The target was 60S ribosomal protein L31.

Target sequence: MAPTPKQGSKKRVRTALKDVVTREYTVHLQKFVRDKQFKKRTPTAIKGIILFAQRHMGTKDVRIDPKLNEAVWAKGVRYPPRRIRIRLERKRNDDEDAKEKLYTYATHVAGITNFHGLENEVIDAE

Starting minibinder sequence: SEEEERAFREAFNVLLRIIQLEFAGGSGENEAKLAAAKAQLAAMMEEMKKEYPEDYEDFMEIYEEFLQ

This is the structural model for those sequences.
Amino acid sequence: MAPTPKQGSKKRVRTALKDVVTREYTVHLQKFVRDKQFKKRTPTAIKGIILFAQRHMGTKDVRIDPKLNEAVWAKGVRYPPRRIRIRLERKRNDDEDAKEKLYTYATHVAGITNFHGLENEVIDAE
Amino acid sequence: SEEEERAFREAFNVLLRIIQLEFAGGSGENEAKLAAAKAQLAAMMEEMKKEYPEDYEDFMEIYEEFLQ
């Protein structure tokens, strides 16, 4: 058995080396909003994207790119898209006063007309 | 109704900015931006309350859900 954390506890080190990662997901917004009043649907979809990103990227600090927000709001407060393709980039936070060492930046992947067969992808870290 | 939806959307965009500044936390510059955004939202909500009271009630529910 490895006697030191260097040999045996290396999962933590490997996780730290992967702090910066980029992933793409298709988020099914309809399931977040299906039971909401029309005037709450698009805001609820945005919150759903934030919660999705927090869960999948492991950061509380999630920042929504303005173009992603615009894409969700494109048909107004009542009709957010049923699905949306997003890119989540987890990055190091260089602000020493920040609450978290990592944050996630969410951007829209435009131009998708058929979500069938699109799977979650890990794109190599910058 | 277009004016009403625009007011609602603009207020939400300020709320989203507030949330993201609170997630980030931190420096004195962010604290100033947060204070300015909160003042901006308060003014927008006051106007919404006068002009569109039903939308104001719906927005308050969203506001409370986002600002925990």

All structures and binding outcomes described here were computed rather than measured.

## Design 1: two tryptophans

We began with p.Gln20Trp + p.Ala24Trp, which was predicted to bind far worse than the starting design. On the binder's first helix, Gln20 had hydrogen-bonded to the backbone of target Ile64. Both tryptophans lay against target Arg63, but that bond disappeared, as did binder Leu16's contact with Ile64. Extra bulk apparently could not compensate.

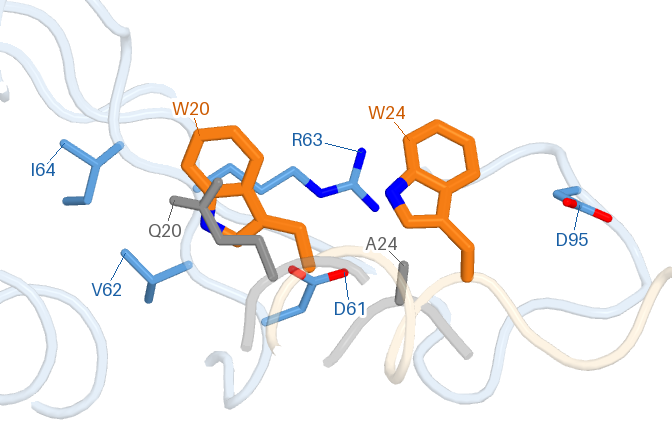
The p.Gln20Trp + p.Ala24Trp replacements, with old side chains gray, new ones orange and target residues, including Arg63 and Ile64, blue. In every panel, a dashed line is a polar contact in that particular model; the text counts only contacts that most of the models share.

## Design 2: positions 8 and 61

With p.Phe8Tyr + p.Glu61Asp, the modelled interaction got stronger, making this the current lead. Binder Tyr8 kept the contact with target Val77, added Trp73 and hydrogen-bonded to the Lys39 backbone. On the binder's third helix, Asp61 preserved the salt bridge to target Lys40. The new hydroxyl plausibly helped, though neither replacement was tested alone.

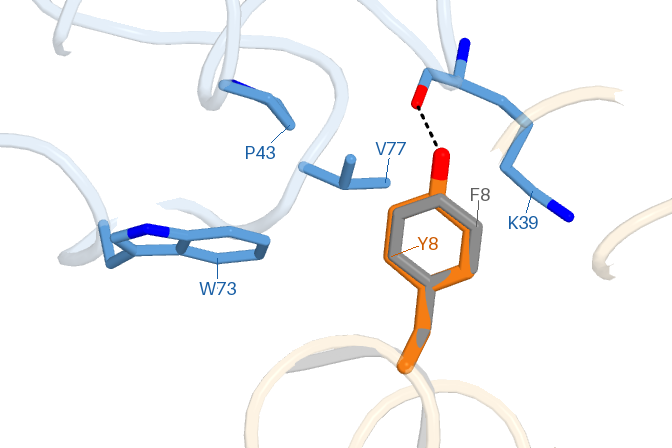
The p.Phe8Tyr replacement beside target Lys39, Trp73 and Val77.

## Design 3: rings and charges

Next, p.Phe12Tyr + p.Asn13Arg + p.Phe23Trp + p.Glu65Asp was predicted to bind much worse than the current lead. The enlarged rings kept most of their neighbours, and binder Asp65 formed a salt bridge with target Lys47 instead of Lys36. However, hydrogen bonds from binder positions 13 and 20 to target Asn69 and Ile64 vanished, which may have contributed.

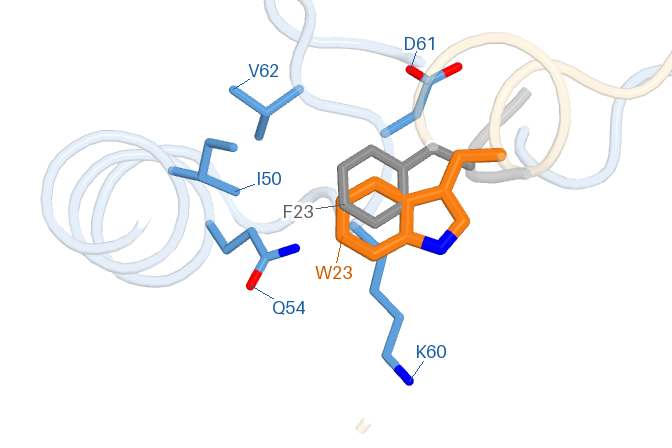
The p.Phe23Trp replacement near target Ile50, Gln54, Lys60 and Asp61.

## Design 4: positions 12 and 24

The pair p.Phe12Tyr + p.Ala24Val made the modelled interaction far weaker. Binder Tyr12 still met target Pro43, Ile46 and Trp73, a nonpolar patch perhaps unsuited to a hydroxyl. Binder Val24 lost alanine's backbone hydrogen bond to target Lys99, and binder Phe23 came away from target Ile50.

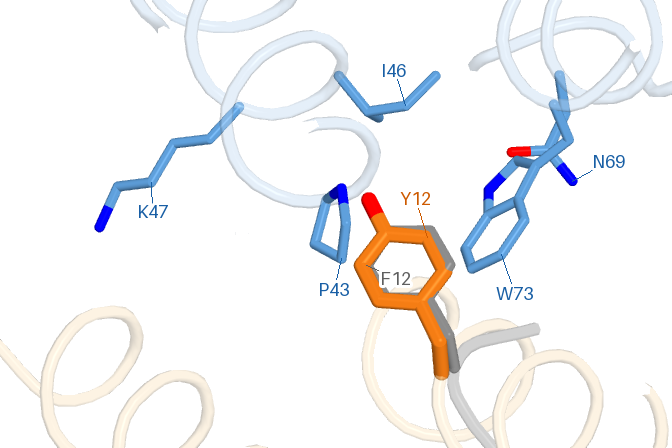
The p.Phe12Tyr replacement among target Pro43, Ile46 and Trp73.

## Design 5: positions 3 and 23

Predicted binding was essentially unchanged by p.Glu3Ala + p.Phe23Leu, so the current lead stayed. Binder position 3 had no lasting target contact either way. Leu23 only grazed the surface around target Lys60, Asp61 and Val62, where phenylalanine had rested, suggesting that the ring was not indispensable.

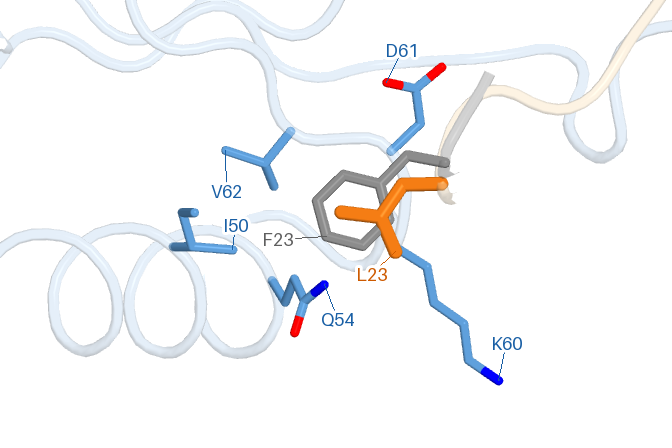
The p.Phe23Leu replacement beside target Lys60, Asp61 and Val62.

## Design 6: mostly the third helix

The combination p.Glu3Ala + p.Ile62Val + p.Glu65Leu + p.Phe66Met was predicted to bind better and became the current lead. Binder Ala3 stayed off the interface, while Val62 retained target Lys40 and Pro43. Binder Leu65 traded a salt bridge with target Lys36 for packing against Thr44 and Lys47. Binder Met66 left target Pro43 but gained a backbone hydrogen bond to Lys47. Aliphatic side chains may have suited lysine's hydrocarbon stem, but no single replacement could be credited.

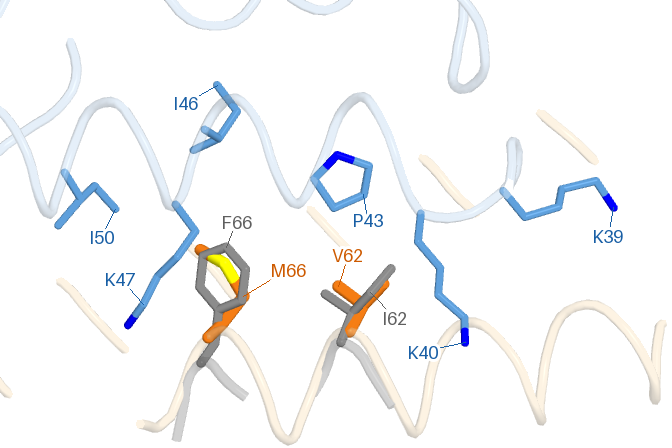
The p.Ile62Val + p.Phe66Met replacements near target Lys40, Pro43 and Lys47.

## Design 7: positions 23 and 61

After p.Phe23Lys + p.Asp61Gln, the modelled interaction got much weaker. The binder shifted, and its Lys23 lost phenylalanine's packing and approached target Lys91, a potentially repulsive pairing. Neutral Gln61 on the binder exchanged the salt bridge with target Lys40 for a hydrogen bond to Lys47.

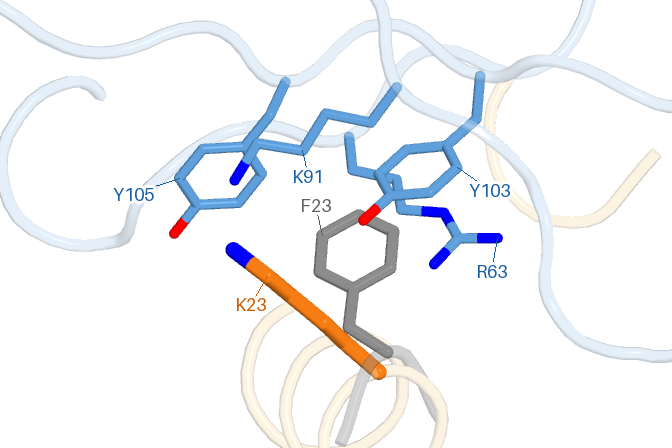
The p.Phe23Lys replacement near target Arg63 and Lys91, with the old binder overlaid on the new pose.

## Design 8: positions 5, 13, 23 and 55

A binder carrying p.Glu5Val + p.Asn13Thr + p.Phe23Ile + p.Asp55Asn was predicted to bind worse. Its Thr13 preserved the hydrogen bond to target Asn69, but its Val5 lost one to the target's Val77 backbone, and its Ile23 no longer reached target Ile50. Neutralizing position 55 removed a salt bridge to target Lys39, although binder Glu54 and Asp58 formed their own. Binder Gln20 also lost its hydrogen bond.

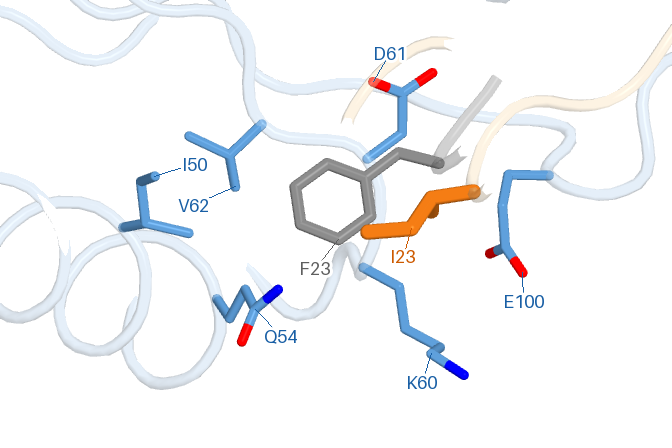
The p.Phe23Ile replacement with target Ile50, Lys60 and Asp61.

## Design 9: positions 20 and 30

The modelled interaction weakened with p.Gln20Tyr + p.Asn30Leu. Leu30, on the binder's second helix, merely brushed target Asp95. Binder Tyr20, like tryptophan earlier, lay against target Arg63 without bonding to the Ile64 backbone, suggesting that glutamine's amide supplied something the rings did not.

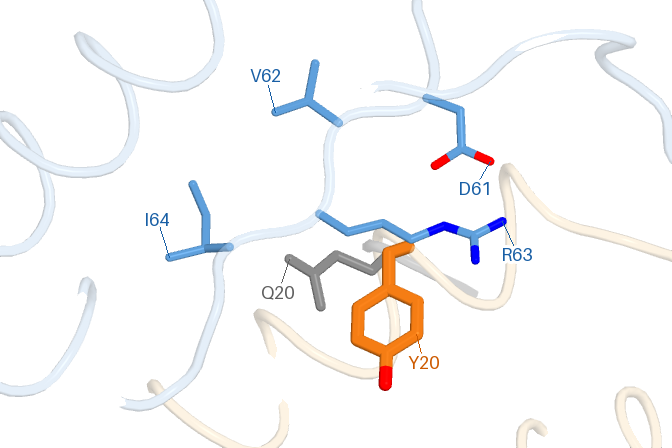
The p.Gln20Tyr replacement beside target Arg63 and Ile64.

## Design 10: positions 7, 9, 26 and 58

With p.Ala7Phe + p.Arg9Met + p.Gly26Glu + p.Asp58Glu, the design was predicted to bind far worse. The binder adopted a different pose. Its Phe7 and Glu26 found no stable partners, its Met9 still met target Trp73, and its Glu58 kept target Lys40 but lost Lys39. These local changes did not readily explain so large a drop.

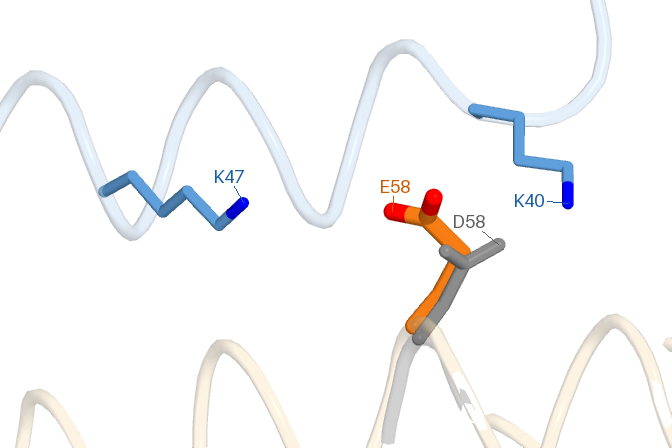
The p.Asp58Glu replacement with target Lys40 and Lys47, the old binder superposed on the new pose.

## Design 11: positions 8, 23, 26 and 58

The set p.Tyr8Val + p.Phe23Gln + p.Gly26Arg + p.Asp58Asn gave a weaker modelled interaction. In a shifted pose, binder Val8 retained target Trp73 but lost Val77 and the hydrogen bond to Lys39. Binder Gln23 moved to target Arg63, binder Arg26 found no lasting partner, and binder Asn58 kept only target Lys40. Removing both rings may have loosened the first helix's seating.

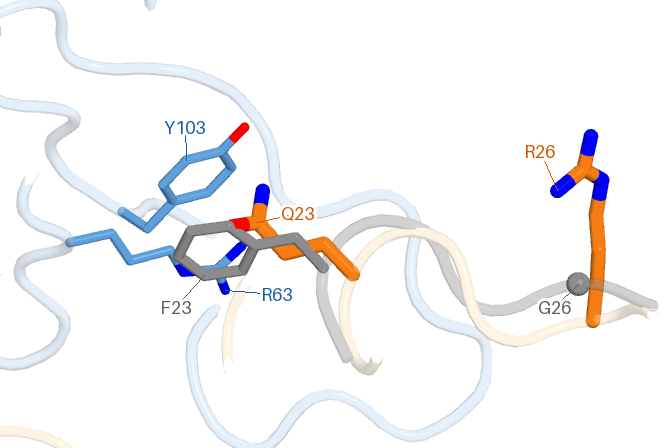
The p.Phe23Gln + p.Gly26Arg replacements near target Arg63 and Tyr103, with the old binder overlaid on the new pose.

## Design 12: positions 12 and 65

For p.Phe12Tyr + p.Leu65Arg, predicted binding was much worse. Binder Tyr12 again brought a hydroxyl to the same nonpolar patch. Binder Arg65 gave up leucine's contacts with target Thr44 and Lys47 and put positive charge near Lys36. Either mismatch could have mattered.

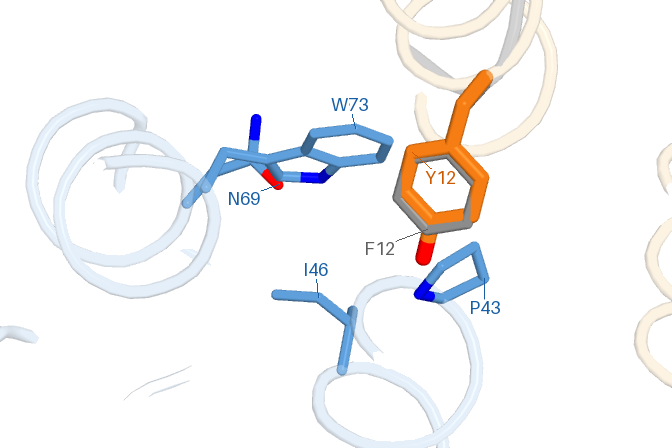
The p.Phe12Tyr replacement facing target Pro43, Ile46, Asn69 and Trp73.

## Design 13: positions 19 and 58

The modelled interaction grew stronger with p.Ile19Val + p.Asp58Thr, and this became the current lead. Binder position 19 had no persistent target contact before or after, and Thr58 rested against target Lys39 and Lys40 just as aspartate had. These contacts left the gain unexplained.

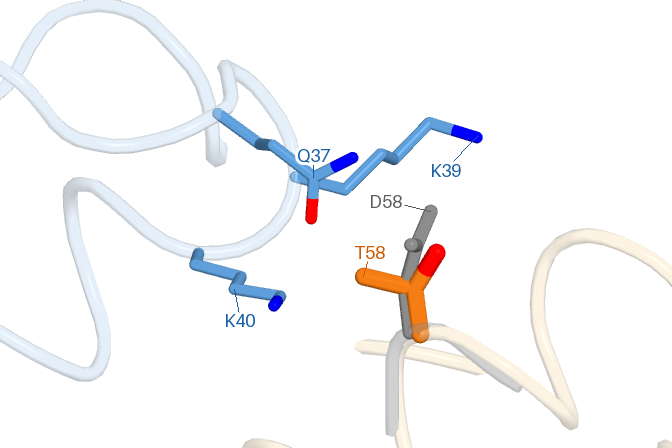
The p.Asp58Thr replacement beside target Gln37, Lys39 and Lys40.

## Design 14: two serines

Then came p.Leu16Ser + p.Asp55Ser, predicted to bind far worse. Binder Leu16 had nestled against target Ile46 and Ile64; small, polar serine instead met target Pro66 and Asn69 as the pose shifted. Binder Ser55 lost the salt bridge to target Lys39, and binder Gln20 lost its contacts too. A hydrophobic anchor and a charged one had seemingly gone together.

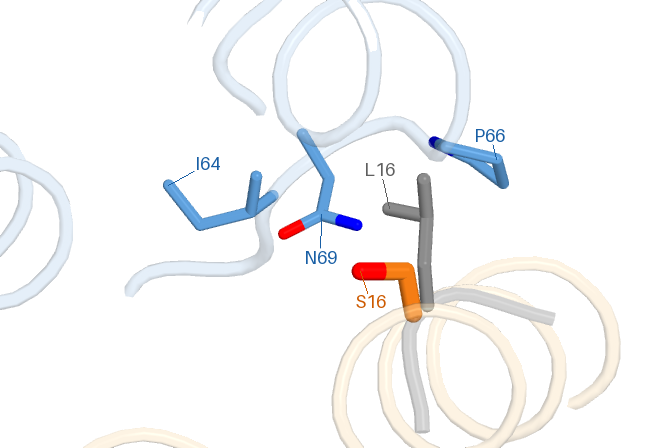
The p.Leu16Ser replacement with target Ile64, Pro66 and Asn69, the old binder superposed on the new pose.

## Design 15: positions 22 and 24

The modelled interaction held roughly steady with p.Glu22Asp + p.Ala24Glu, and neither replacement was kept. Both binder positions retained backbone hydrogen bonds to target Lys99. Glu24 added a salt bridge with target Arg63, perhaps offset by the cost of shedding water from the charges.

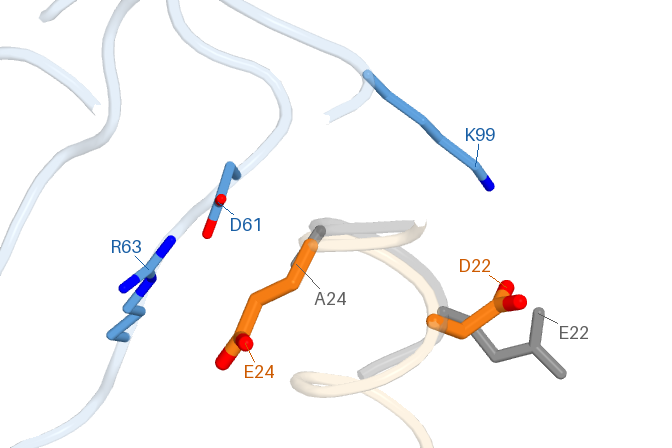
The p.Glu22Asp + p.Ala24Glu replacements near target Asp61, Arg63 and Lys99.

## Design 16: positions 13, 24, 55 and 68

Together, p.Asn13Leu + p.Ala24Glu + p.Asp55Trp + p.Gln68Tyr made predicted binding worse. Binder Glu24 again paired with target Arg63, and binder position 68 still only skimmed target Lys47. But leucine could not supply asparagine's hydrogen bond to target Asn69. Although binder Trp55 leaned on target Lys39 and Val77, the lysine lost its salt bridges from binder positions 4 and 55.

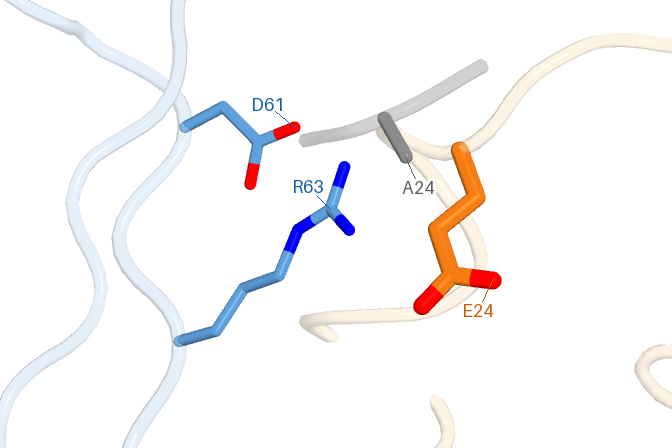
The p.Ala24Glu replacement beside target Asp61 and Arg63.

## Design 17: positions 26 and 66

A far weaker modelled interaction followed p.Gly26His + p.Met66Asp. In the binder's loop, Gly26 had bonded backbone to backbone with target Asp97. That link and the nearby bonds to target Lys99 disappeared, possibly because the loop needed glycine's flexibility. Binder Asp66 gained a salt bridge to target Lys36 but surrendered methionine's packing against Lys47.

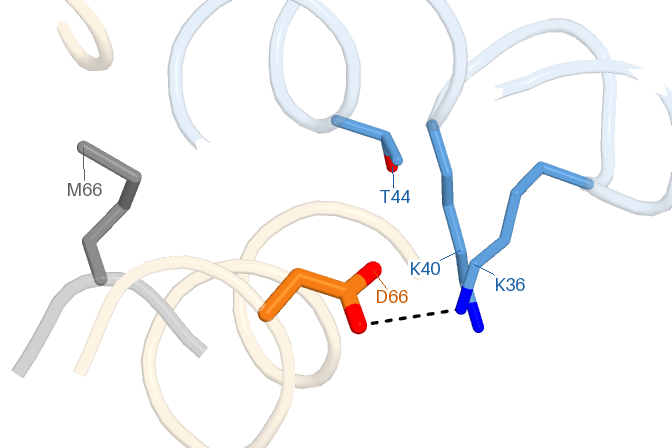
The p.Met66Asp replacement near target Lys36, Lys40 and Thr44, with the old binder overlaid on the new pose.

## Design 18: positions 8, 9, 23 and 62

The design with p.Tyr8Phe + p.Arg9Tyr + p.Phe23Leu + p.Val62Pro was predicted to bind much worse. On the binder, Phe8 lost tyrosine's hydrogen bond and packing, and Leu23 touched the target only lightly. Its Tyr9 and Pro62 kept the previous partners, although proline may have strained the third helix.

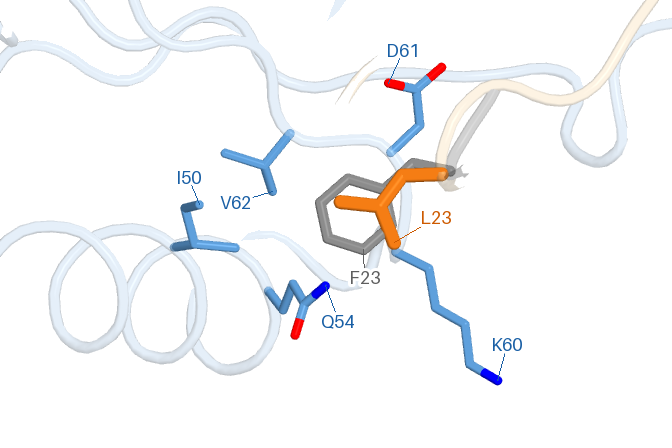
The p.Phe23Leu replacement with target Ile50, Lys60, Asp61 and Val62.

## Design 19: positions 4 and 9

With p.Glu4Ser + p.Arg9Glu, the design was predicted to bind about as well, and the current lead stood. Binder Ser4 lost the salt bridge to target Lys39, while binder Glu9 lay against target Trp73 as arginine had. Both positions seemed tolerant, unless the effects cancelled.

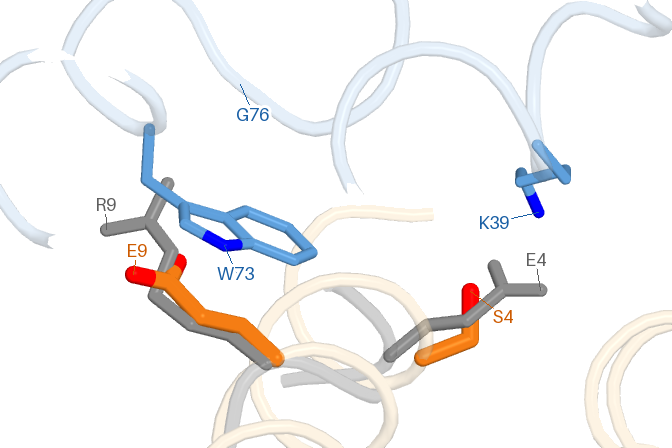
The p.Glu4Ser + p.Arg9Glu replacements near target Lys39, Trp73 and Gly76.

## What the predictions favored

Design 13 was the best overall, predicted to bind far better than the start, with a confidently modelled interface. It carried p.Glu3Ala + p.Phe8Tyr + p.Ile19Val + p.Asp58Thr + p.Glu61Asp + p.Ile62Val + p.Glu65Leu + p.Phe66Met.

Final sequence: SEAEERAYREAFNVLLRIVQLEFAGGSGENEAKLAAAKAQLAAMMEEMKKEYPEDYETFMDVYELMLQ

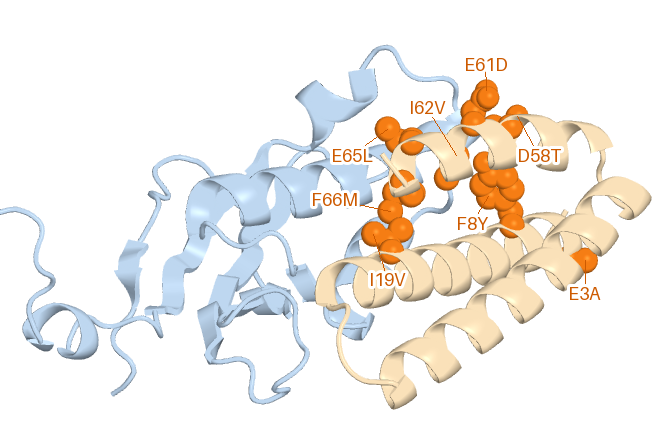
The whole final complex, with the target pale blue, the binder pale orange and side chains differing from the start as orange spheres.

So what did this target want? Because replacements always came in groups, the preferences were inferred. On the binder's first helix, the predictions favored hydrophobic Phe12 and Leu16 against the target patch formed by Pro43, Ile46, Ile64 and Trp73. Around them, they favored hydrogen-bonding side chains: Tyr8, Asn13 and Gln20, reaching the target's Lys39 backbone, Asn69 and Ile64 backbone respectively. Binder position 23 suited phenylalanine, with leucine tolerated in one design, and position 26 suited glycine.

On the third helix, the predictions favored acids at 55 and 61 for target Lys39 and Lys40, compact threonine and valine at 58 and 62, and nonpolar Leu65 and Met66 along target Lys47.

They disfavored designs with tyrosine at 12, rings at 20, polar residues at 16 or 23, larger residues at 26, proline at 62, neutral residues at 55 or 61, or positive charges facing the target's lysines.